# Side-chain changes in a nanobody directed at a bacterial HxlR-type protein

An arginine on a loop, just past the end of a helix, was the most distinctive residue of the site studied here. It belonged to a bacterial HTH hxlR-type domain-containing protein, the target of a 116-residue nanobody. All structures and outcomes described here were computed, and none was measured in an assay.

Target sequence: MKNNLIQYERCATIEKIQKILGGKWKIEILYYLSLRTWRFGELQRQIGDITQSTLTKQLRELETDGFVSRYIYQEIPPKVEYSLTDLGKSFVPILQQMKQWGKENLPHDDNK

Starting nanobody: QVQLVESGGGLVRTGGSLRLSCAASGSDFSNSFWKWYRQAPGLQREWIATILEDGSVEYASSVEGRFTGSRENEETVYLYLNNLEPEDTAVYYCEVYPGSQQRFYWGQGTQVTVSS

The two are predicted to dock like this:
Amino acid sequence: MKNNLIQYERCATIEKIQKILGGKWKIEILYYLSLRTWRFGELQRQIGDITQSTLTKQLRELETDGFVSRYIYQEIPPKVEYSLTDLGKSFVPILQQMKQWGKENLPHDDNK
Amino acid sequence: QVQLVESGGGLVRTGGSLRLSCAASGSDFSNSFWKWYRQAPGLQREWIATILEDGSVEYASSVEGRFTGSRENEETVYLYLNNLEPEDTAVYYCEVYPGSQQRFYWGQGTQVTVSS
């Protein structure tokens, strides 16, 4: 082994977090769901530059990982809404800290 | 120790009004946002309003125009329920998401019953 490299043991907890949050839009999806319940089309329009197929995939991944719930109301036509599970809600304080850190440390330049 | 208590529920007739309150203590809530939910027996919990850190309020379409949320101060929010209908009968819950802590808090709920 080369003397000029120190290798740490891989942190299983961080690896799990990365797998859950690794989608391009997952932080933003979780943020908007923390604020209210959304229909698919409403959420897609709020994010703006996400494709339908990408939003579908990432919502399903978040649902499989236990962060998002999908509910179908029995009415005509059926209403489908997305919201956070209790696990998803427990992550919201971390999202709020990330937002505050960004406000304090990242540039405010919106390039417009 | 954080404590969160909802109050103000009761029995009212159709068309009546109530003011619900949610009071939190035991922490700094100045950078918090708050959510109101309700749950009728046998139904899923329904989000009804979010009161953001800046005091602005978002509403579910089912209650928009009839309910008004407001932040009294850093530790207390209200939900004004107007033009109540029997379908508004539920236990009303409040959640708080403090910016200074790594968890959220919820209360025991307050019962609202609307008679015809």

Numbering ran sequentially along each chain, without an antibody scheme. The target's arginine, R36, followed S34 and L35, while a separate helical stretch presented K89, V92, P93 and Q96. In the starting model, binder E58 and W47 met R36, and binder K35 and T50 hydrogen-bonded to the backbone of S34 and L35, respectively. Binder F33, E95, Y97 and F104 lay against the helical stretch. In each round, a script altered the best design so far, here called the working design.

## 1. F33S and Q101I

Against the starting design, F33S with Q101I was predicted to leave a poorer binder. F33 in CDR1 had packed against target V92 and Q96, whereas Q101 in CDR3 only grazed P93 and Q97. The variant could not be placed reliably. Losing the aromatic ring was a plausible cause, although the changes were not tested separately. Neither was kept.

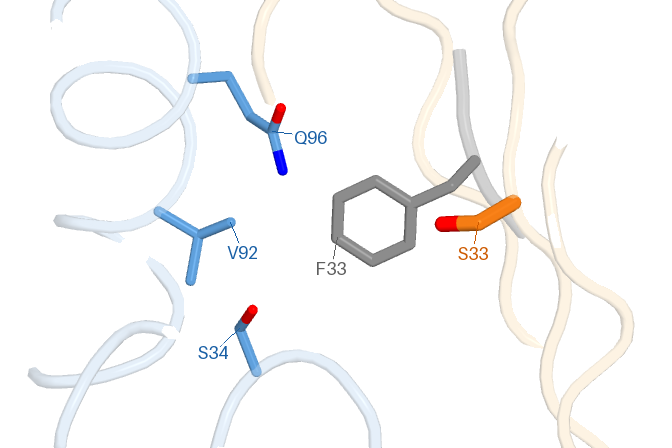
F33S near target S34, V92 and Q96, with the old side chain gray, the new one orange and target residues blue. In every panel, a dashed line is a polar contact in that particular model; some don't hold up in repeat predictions, and the text doesn't count them.

## 2. E95Q and F104L

The modeled complex suggested that E95Q with F104L loosened binding. In CDR3, E95 had formed a salt bridge with target K89, and F104 had rested on K89 and S90. Glutamine removed the negative charge and leucine offered less surface, so both may have weakened the hold on this lysine. No dependable pose emerged, and the starting design stayed.

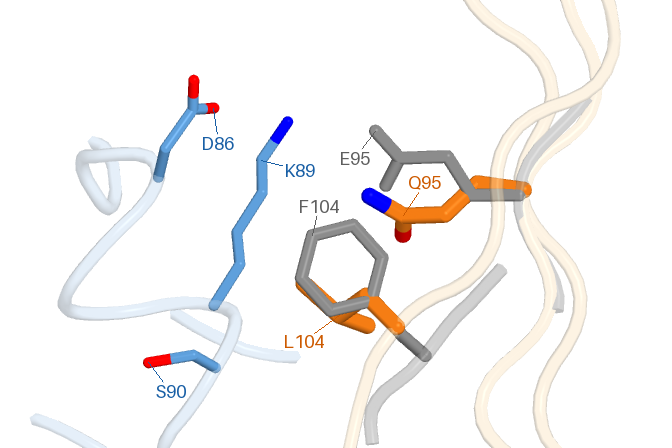
F104L and E95Q laid onto the earlier design's pose, with target D86, K89 and S90.

## 3. E58D and Q102G

The variant with E58D and Q102G was predicted to bind far better than the working design. In CDR2, the shorter aspartate kept the salt bridge to target R36 and also packed against it. In CDR3, Q102 had brushed target P93 and Q97, while glycine brushed only P93.

Elsewhere, binder F33 left V92 and Q96 for target L35, binder K35 also packed on L35, and Y97 gained P93. Framework Y37 lost its hydrogen bond to K89. A closer charge pair and a more flexible loop may both have helped reseat the binder. Both changes were carried forward.

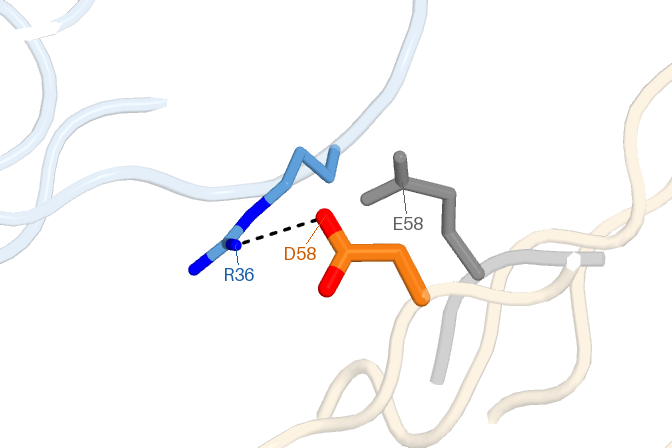
E58D beside target R36.

## 4. T50V and Y97W

In the predictions, the form bearing T50V and Y97W performed far worse than the working design. T50 in CDR2 had hydrogen-bonded to the backbone of target L35, which the similarly shaped valine side chain cannot do. Y97 had covered target V92, P93 and Q96, where tryptophan may have been too bulky. The variant had no convincing pose and was discarded.

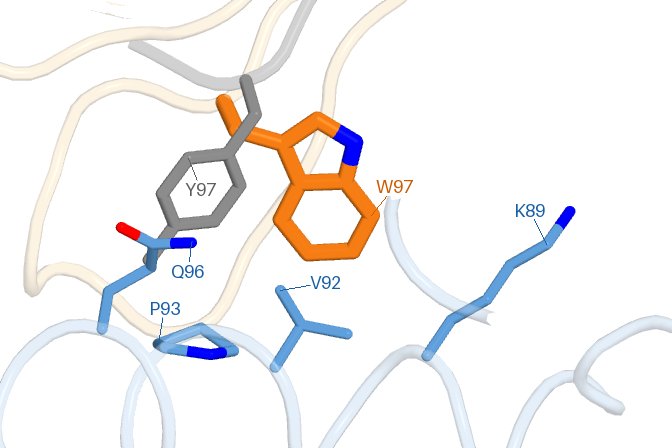
Y97W with target K89, V92, P93 and Q96.

## 5. Q101L and F104W

Together, Q101L and F104W were predicted to leave a much poorer binder. In the working design, Q101 hydrogen-bonded to target Q97 and packed against it, while F104 lay on K89 and V92. Leucine gave up the polar amide, and tryptophan demanded more room. Without a reliable pose, their effects could not be told apart, and neither was retained.

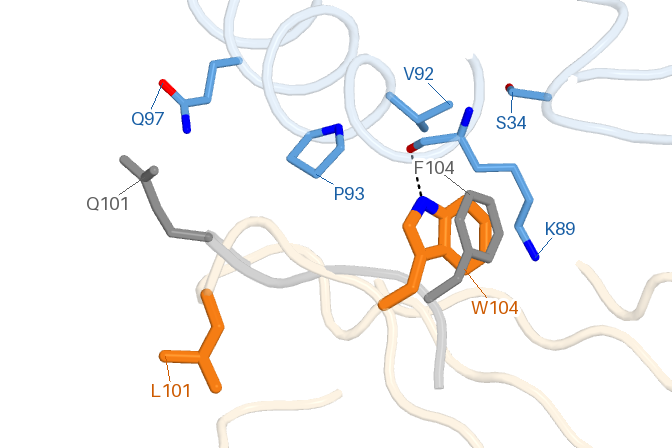
F104W and Q101L with target S34, K89, V92, P93 and Q97.

## 6. W34F and F104W

Modeling indicated that W34F with F104W weakened binding. Binder position 34, in CDR1, made no steady target contact with either side chain. The pose nevertheless shifted, and W104 lay on target D86, K89 and S90, leaving V92. Binder K35 lost its packing on L35, Y97 lost P93 and Q96, and framework R45 approached the like-charged K89. These losses and the repulsion probably explained the decline. The pair was dropped.

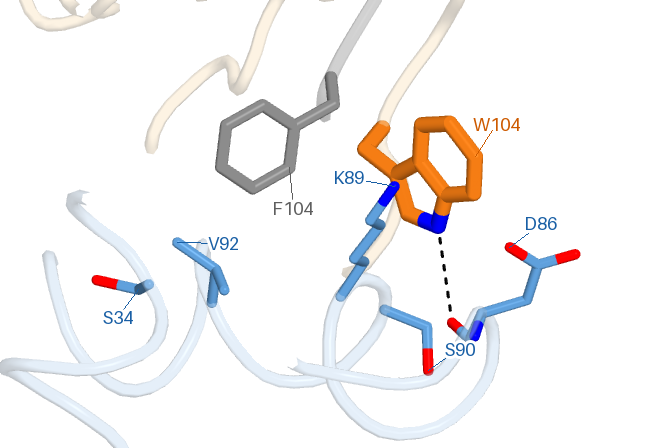
F104W with target S34, D86, K89, S90 and V92.

## 7. S100A and F104W

The variant combining S100A and F104W was expected to bind far worse than the working design. Neither serine nor alanine at CDR3 position 100 touched the target consistently. W104 preserved the packing on target K89 and V92 and added a hydrogen bond to the K89 backbone. These contacts did not explain the outcome, and the working design stood.

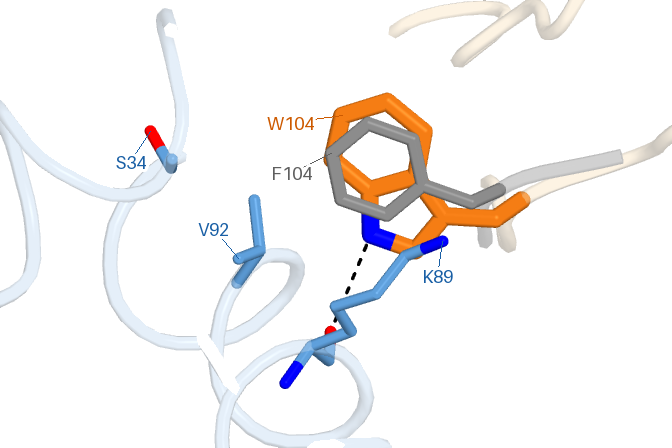
F104W beside target S34, K89 and V92.

## 8. F33V and G102M

The form with F33V and G102M performed much worse in the computation than the working design. F33 had packed on target L35, which valine might not reach, and G102 had skimmed P93. Methionine added bulk there and removed glycine's backbone freedom. No trustworthy pose was found, and both changes were set aside.

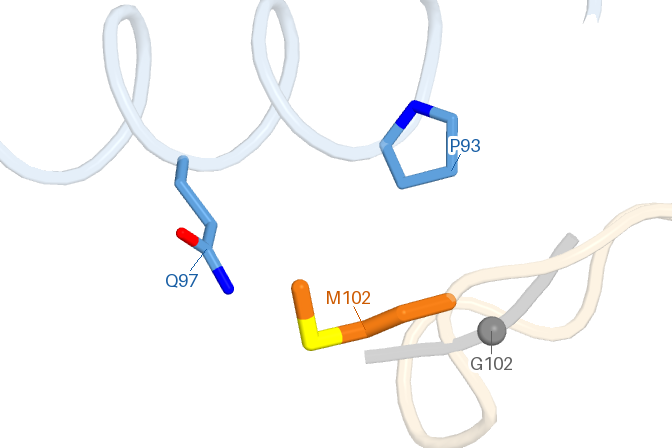
G102M near target P93 and Q97.

## 9. Y97D and R103M

Y97D with R103M was predicted to yield a far poorer binder. Aspartate put a small, charged group in place of the ring covering target V92, P93 and Q96, a poor match for a largely nonpolar patch. R103 in CDR3 had only grazed P93, making position 97 the likelier cause. The variant lacked a reliable pose and was not kept.

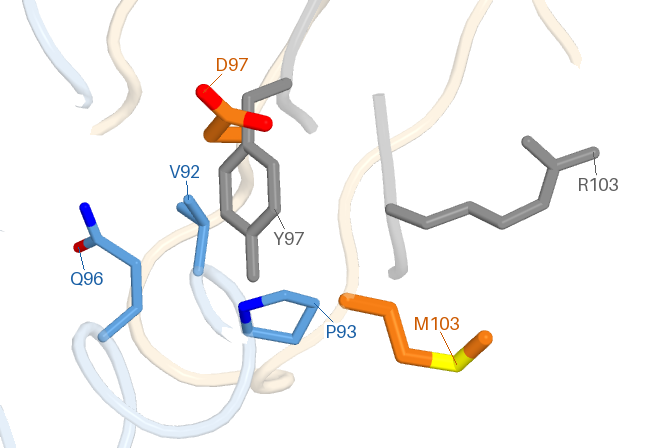
Y97D and R103M with target V92, P93 and Q96.

## 10. D54A and D58E

The model suggested that D54A with D58E loosened binding. In CDR2, alanine lost the marginal contact of D54 with target K112. Glutamate at 58 retained the salt bridge to target R36 but no longer packed against it. This agreed with round 3 in suggesting that the shorter acid fitted better, although neither round isolated it. The working design kept both aspartates.

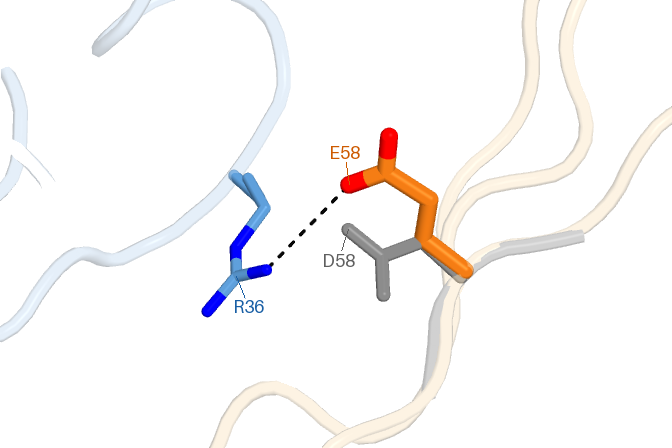
D58E beside target R36.

## 11. P98S and F104W

With P98S and F104W, the nanobody was predicted to bind better than the working design. CDR3 position 98 had no steady target contact before or after. W104 kept the packing on target K89 and V92 and hydrogen-bonded to the K89 backbone, as an indole NH can and a phenyl ring cannot.

The same contacts had accompanied a large decline in round 7, so they were not a sufficient explanation. Removing the rigid proline may have helped the loop accommodate tryptophan. Both changes entered the working design.

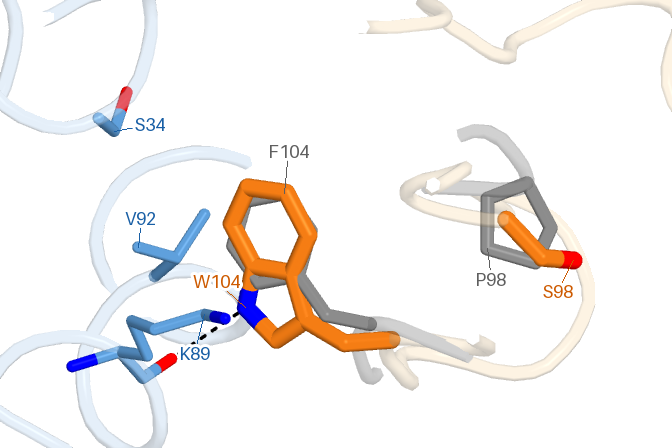
F104W and P98S with target S34, K89 and V92.

## 12. Q101L and R103G

The form carrying Q101L and R103G was computed to perform on a par with the working design. By this stage, neither CDR3 position contacted the target steadily, and the replacements did not either, which probably explained the tolerance. Binder W104 gained packing on target S34, while binder K35 lost its packing on L35. The changes were not adopted.

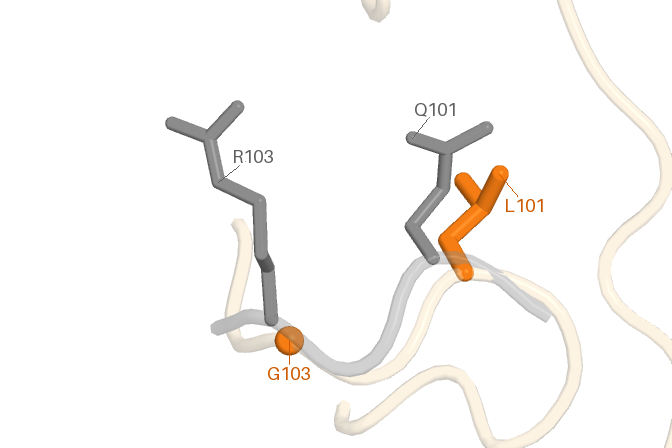
Q101L and R103G, with no target residue close enough to be drawn.

## 13. D58Y and Y59D

D58Y with Y59D was predicted to leave a weaker binder. Tyrosine at 58 spread over target L35, R36 and W38 but could not form the salt bridge. Aspartate at the neighboring CDR2 position did not take over that role, and it lost the faint contact Y59 had made with R36. Broader packing apparently failed to replace the charge pair, and the variant was discarded.

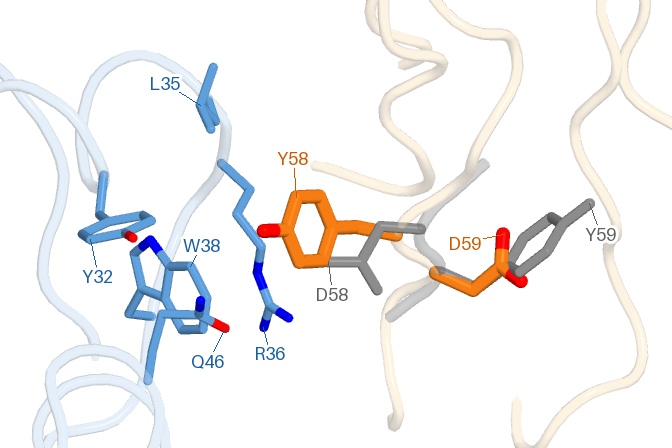
D58Y and Y59D with target Y32, L35, R36, W38 and Q46.

## 14. D58N and Y97K

The calculations suggested that D58N with Y97K greatly loosened binding. Asparagine kept the size of aspartate but lacked the charge that paired with target R36. Lysine replaced the ring on V92, P93 and Q96 with a flexible, positive chain. Either could have accounted for the absence of a dependable pose, and neither was kept.

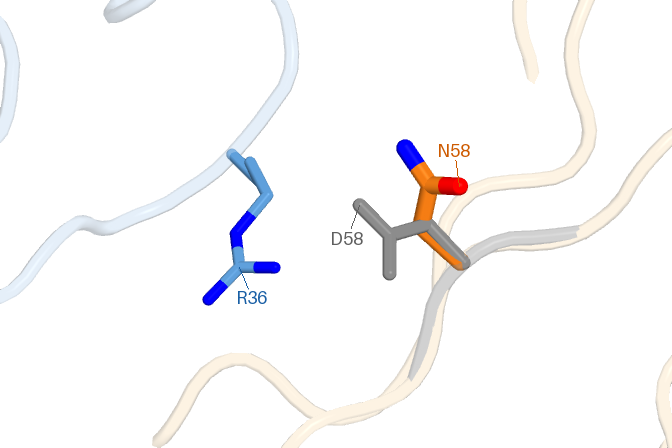
D58N laid onto the earlier design's pose, beside target R36.

## 15. K35N and Y97F

The variant with K35N and Y97F was expected to bind far less well than the working design. K35 in CDR1 had hydrogen-bonded to the backbone of target S34 and packed on L35, a reach that asparagine probably lacked. Phenylalanine preserved the ring that had lain on V92, P93 and Q96, but removed its hydroxyl. With no settled pose, the hydroxyl's importance remained unknown. The pair was dropped.

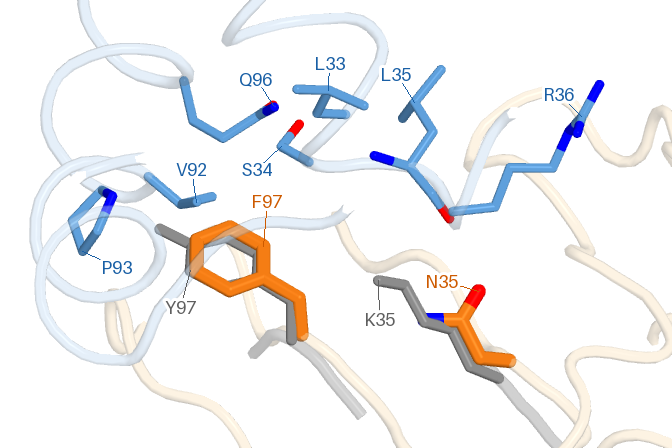
Y97F and K35N with target L33, S34, L35, R36, V92, P93 and Q96.

## 16. T50N and Y59R

In the model, the T50N and Y59R form performed far worse than the working design. Asparagine, although polar, may have had the wrong geometry for threonine's hydrogen bond to the target L35 backbone. Arginine placed a positive charge where Y59 had brushed target R36, inviting repulsion. The variant could not be positioned with confidence and was not retained.

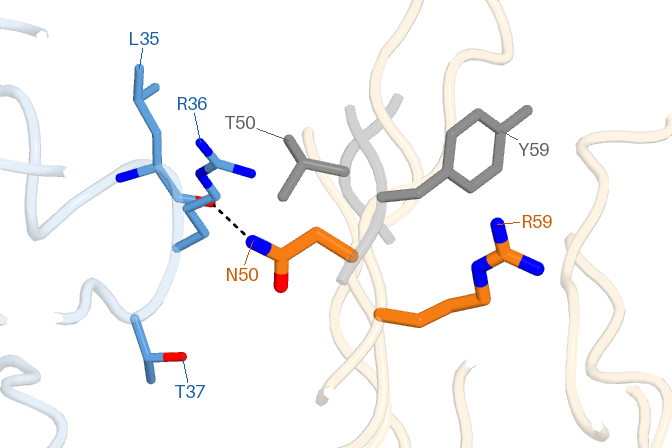
T50N and Y59R with target L35, R36 and T37.

## 17. F33V and K35F

F33V with K35F was predicted to give a poorer binder. Valine at 33 lost the packing on target L35. Phenylalanine at binder position 35 still packed on that leucine but could not hydrogen-bond to the S34 backbone. Nonpolar contact from position 35 thus seemed insufficient at this end of the helix, and the working design remained.

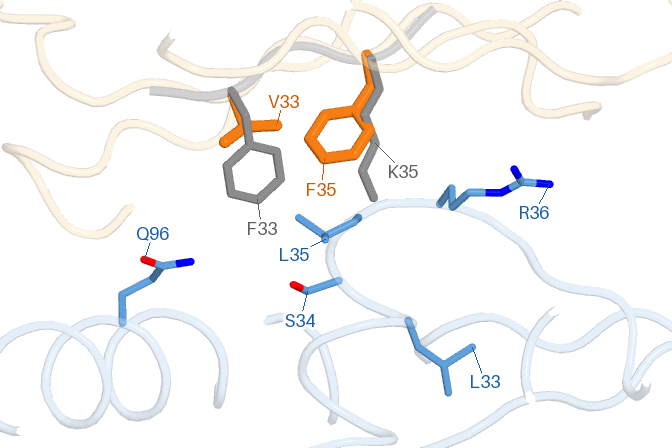
K35F and F33V with target L33, S34, L35, R36 and Q96.

## 18. G102R and W104F

The modeled complex indicated that G102R with W104F weakened binding. Arginine packed on target P93, which glycine had only skimmed. Phenylalanine still covered K89 and V92 but lost the hydrogen bond to the K89 backbone. That loss, or reduced loop flexibility, may have outweighed the new packing. Neither change was adopted.

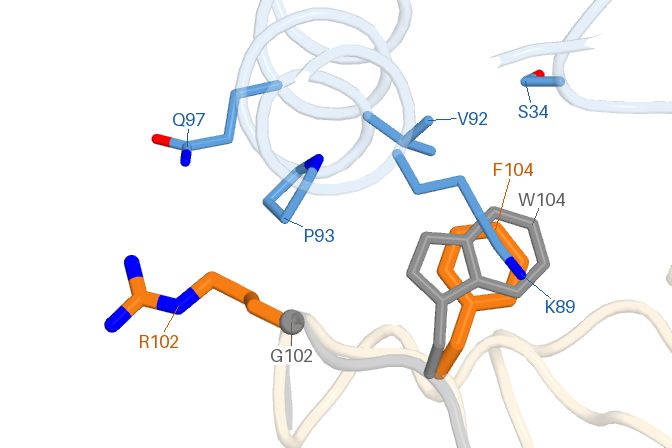
W104F and G102R with target S34, K89, V92, P93 and Q97.

## 19. T50L and E95Q

The variant with T50L and E95Q was predicted to bind far worse than the working design. Leucine removed the hydroxyl that had bonded to the target L35 backbone, and glutamine removed the charge paired with K89. The loss of these polar anchors plausibly explained why no reliable pose was found. Both changes were discarded.

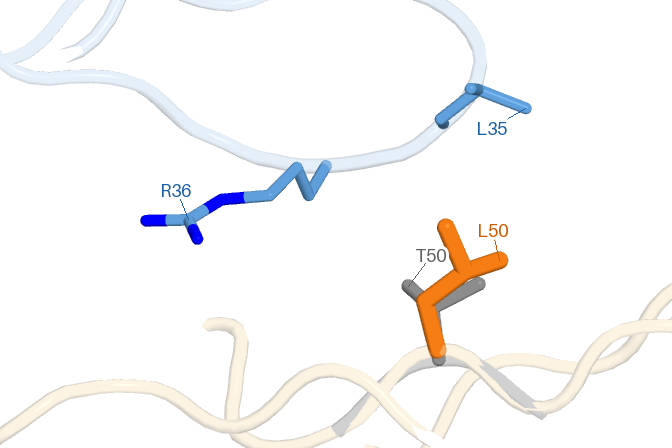
T50L laid onto the earlier design's pose, with target L35 and R36.

## The resulting design and the preferences of the site

The best design came from round 11 and carried E58D, P98S, Q102G and F104W. It was predicted to bind far better than the starting nanobody, with moderate confidence in the modeled interface.

Final sequence: QVQLVESGGGLVRTGGSLRLSCAASGSDFSNSFWKWYRQAPGLQREWIATILEDGSVDYASSVEGRFTGSRENEETVYLYLNNLEPEDTAVYYCEVYSGSQGRWYWGQGTQVTVSS

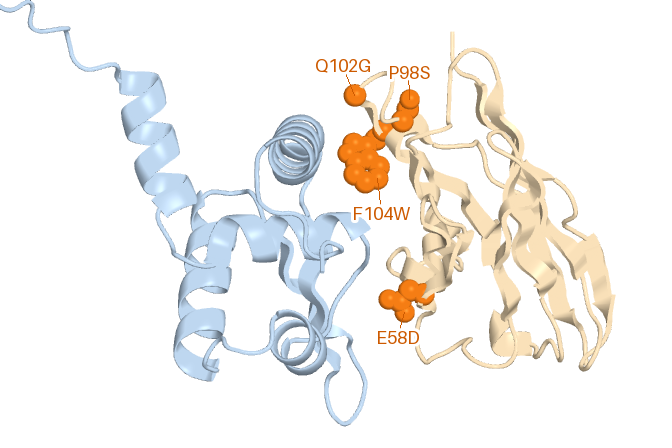
The whole final complex, with the target pale blue, the binder pale orange and side chains that differ from the start as orange spheres.

Because changes always came in pairs, the preferences of individual positions remained inferences. The predictions favored an acid opposite each of the site's positive residues: a short aspartate at binder position 58 for target R36, and glutamate at 95 for K89. Around target S34 and L35, they favored binder K35 and T50 as hydrogen-bonding partners for the backbone, with F33 covering the leucine. Framework W47 packed on target R36 and T37, and Q44 on Y71, but neither was varied.

Along the target's helical stretch, the predictions favored tyrosine at binder position 97 over V92, P93 and Q96. Tryptophan at 104, over K89 and V92, was favored only in company with S98. Glycine was the preferred residue at 102, while 101 and 103 appeared tolerant once they were clear of the target. The predictions argued against neutralizing either acid, shrinking F33, replacing K35, T50 or Y97, or accepting extra packing at the price of a salt bridge or backbone hydrogen bond.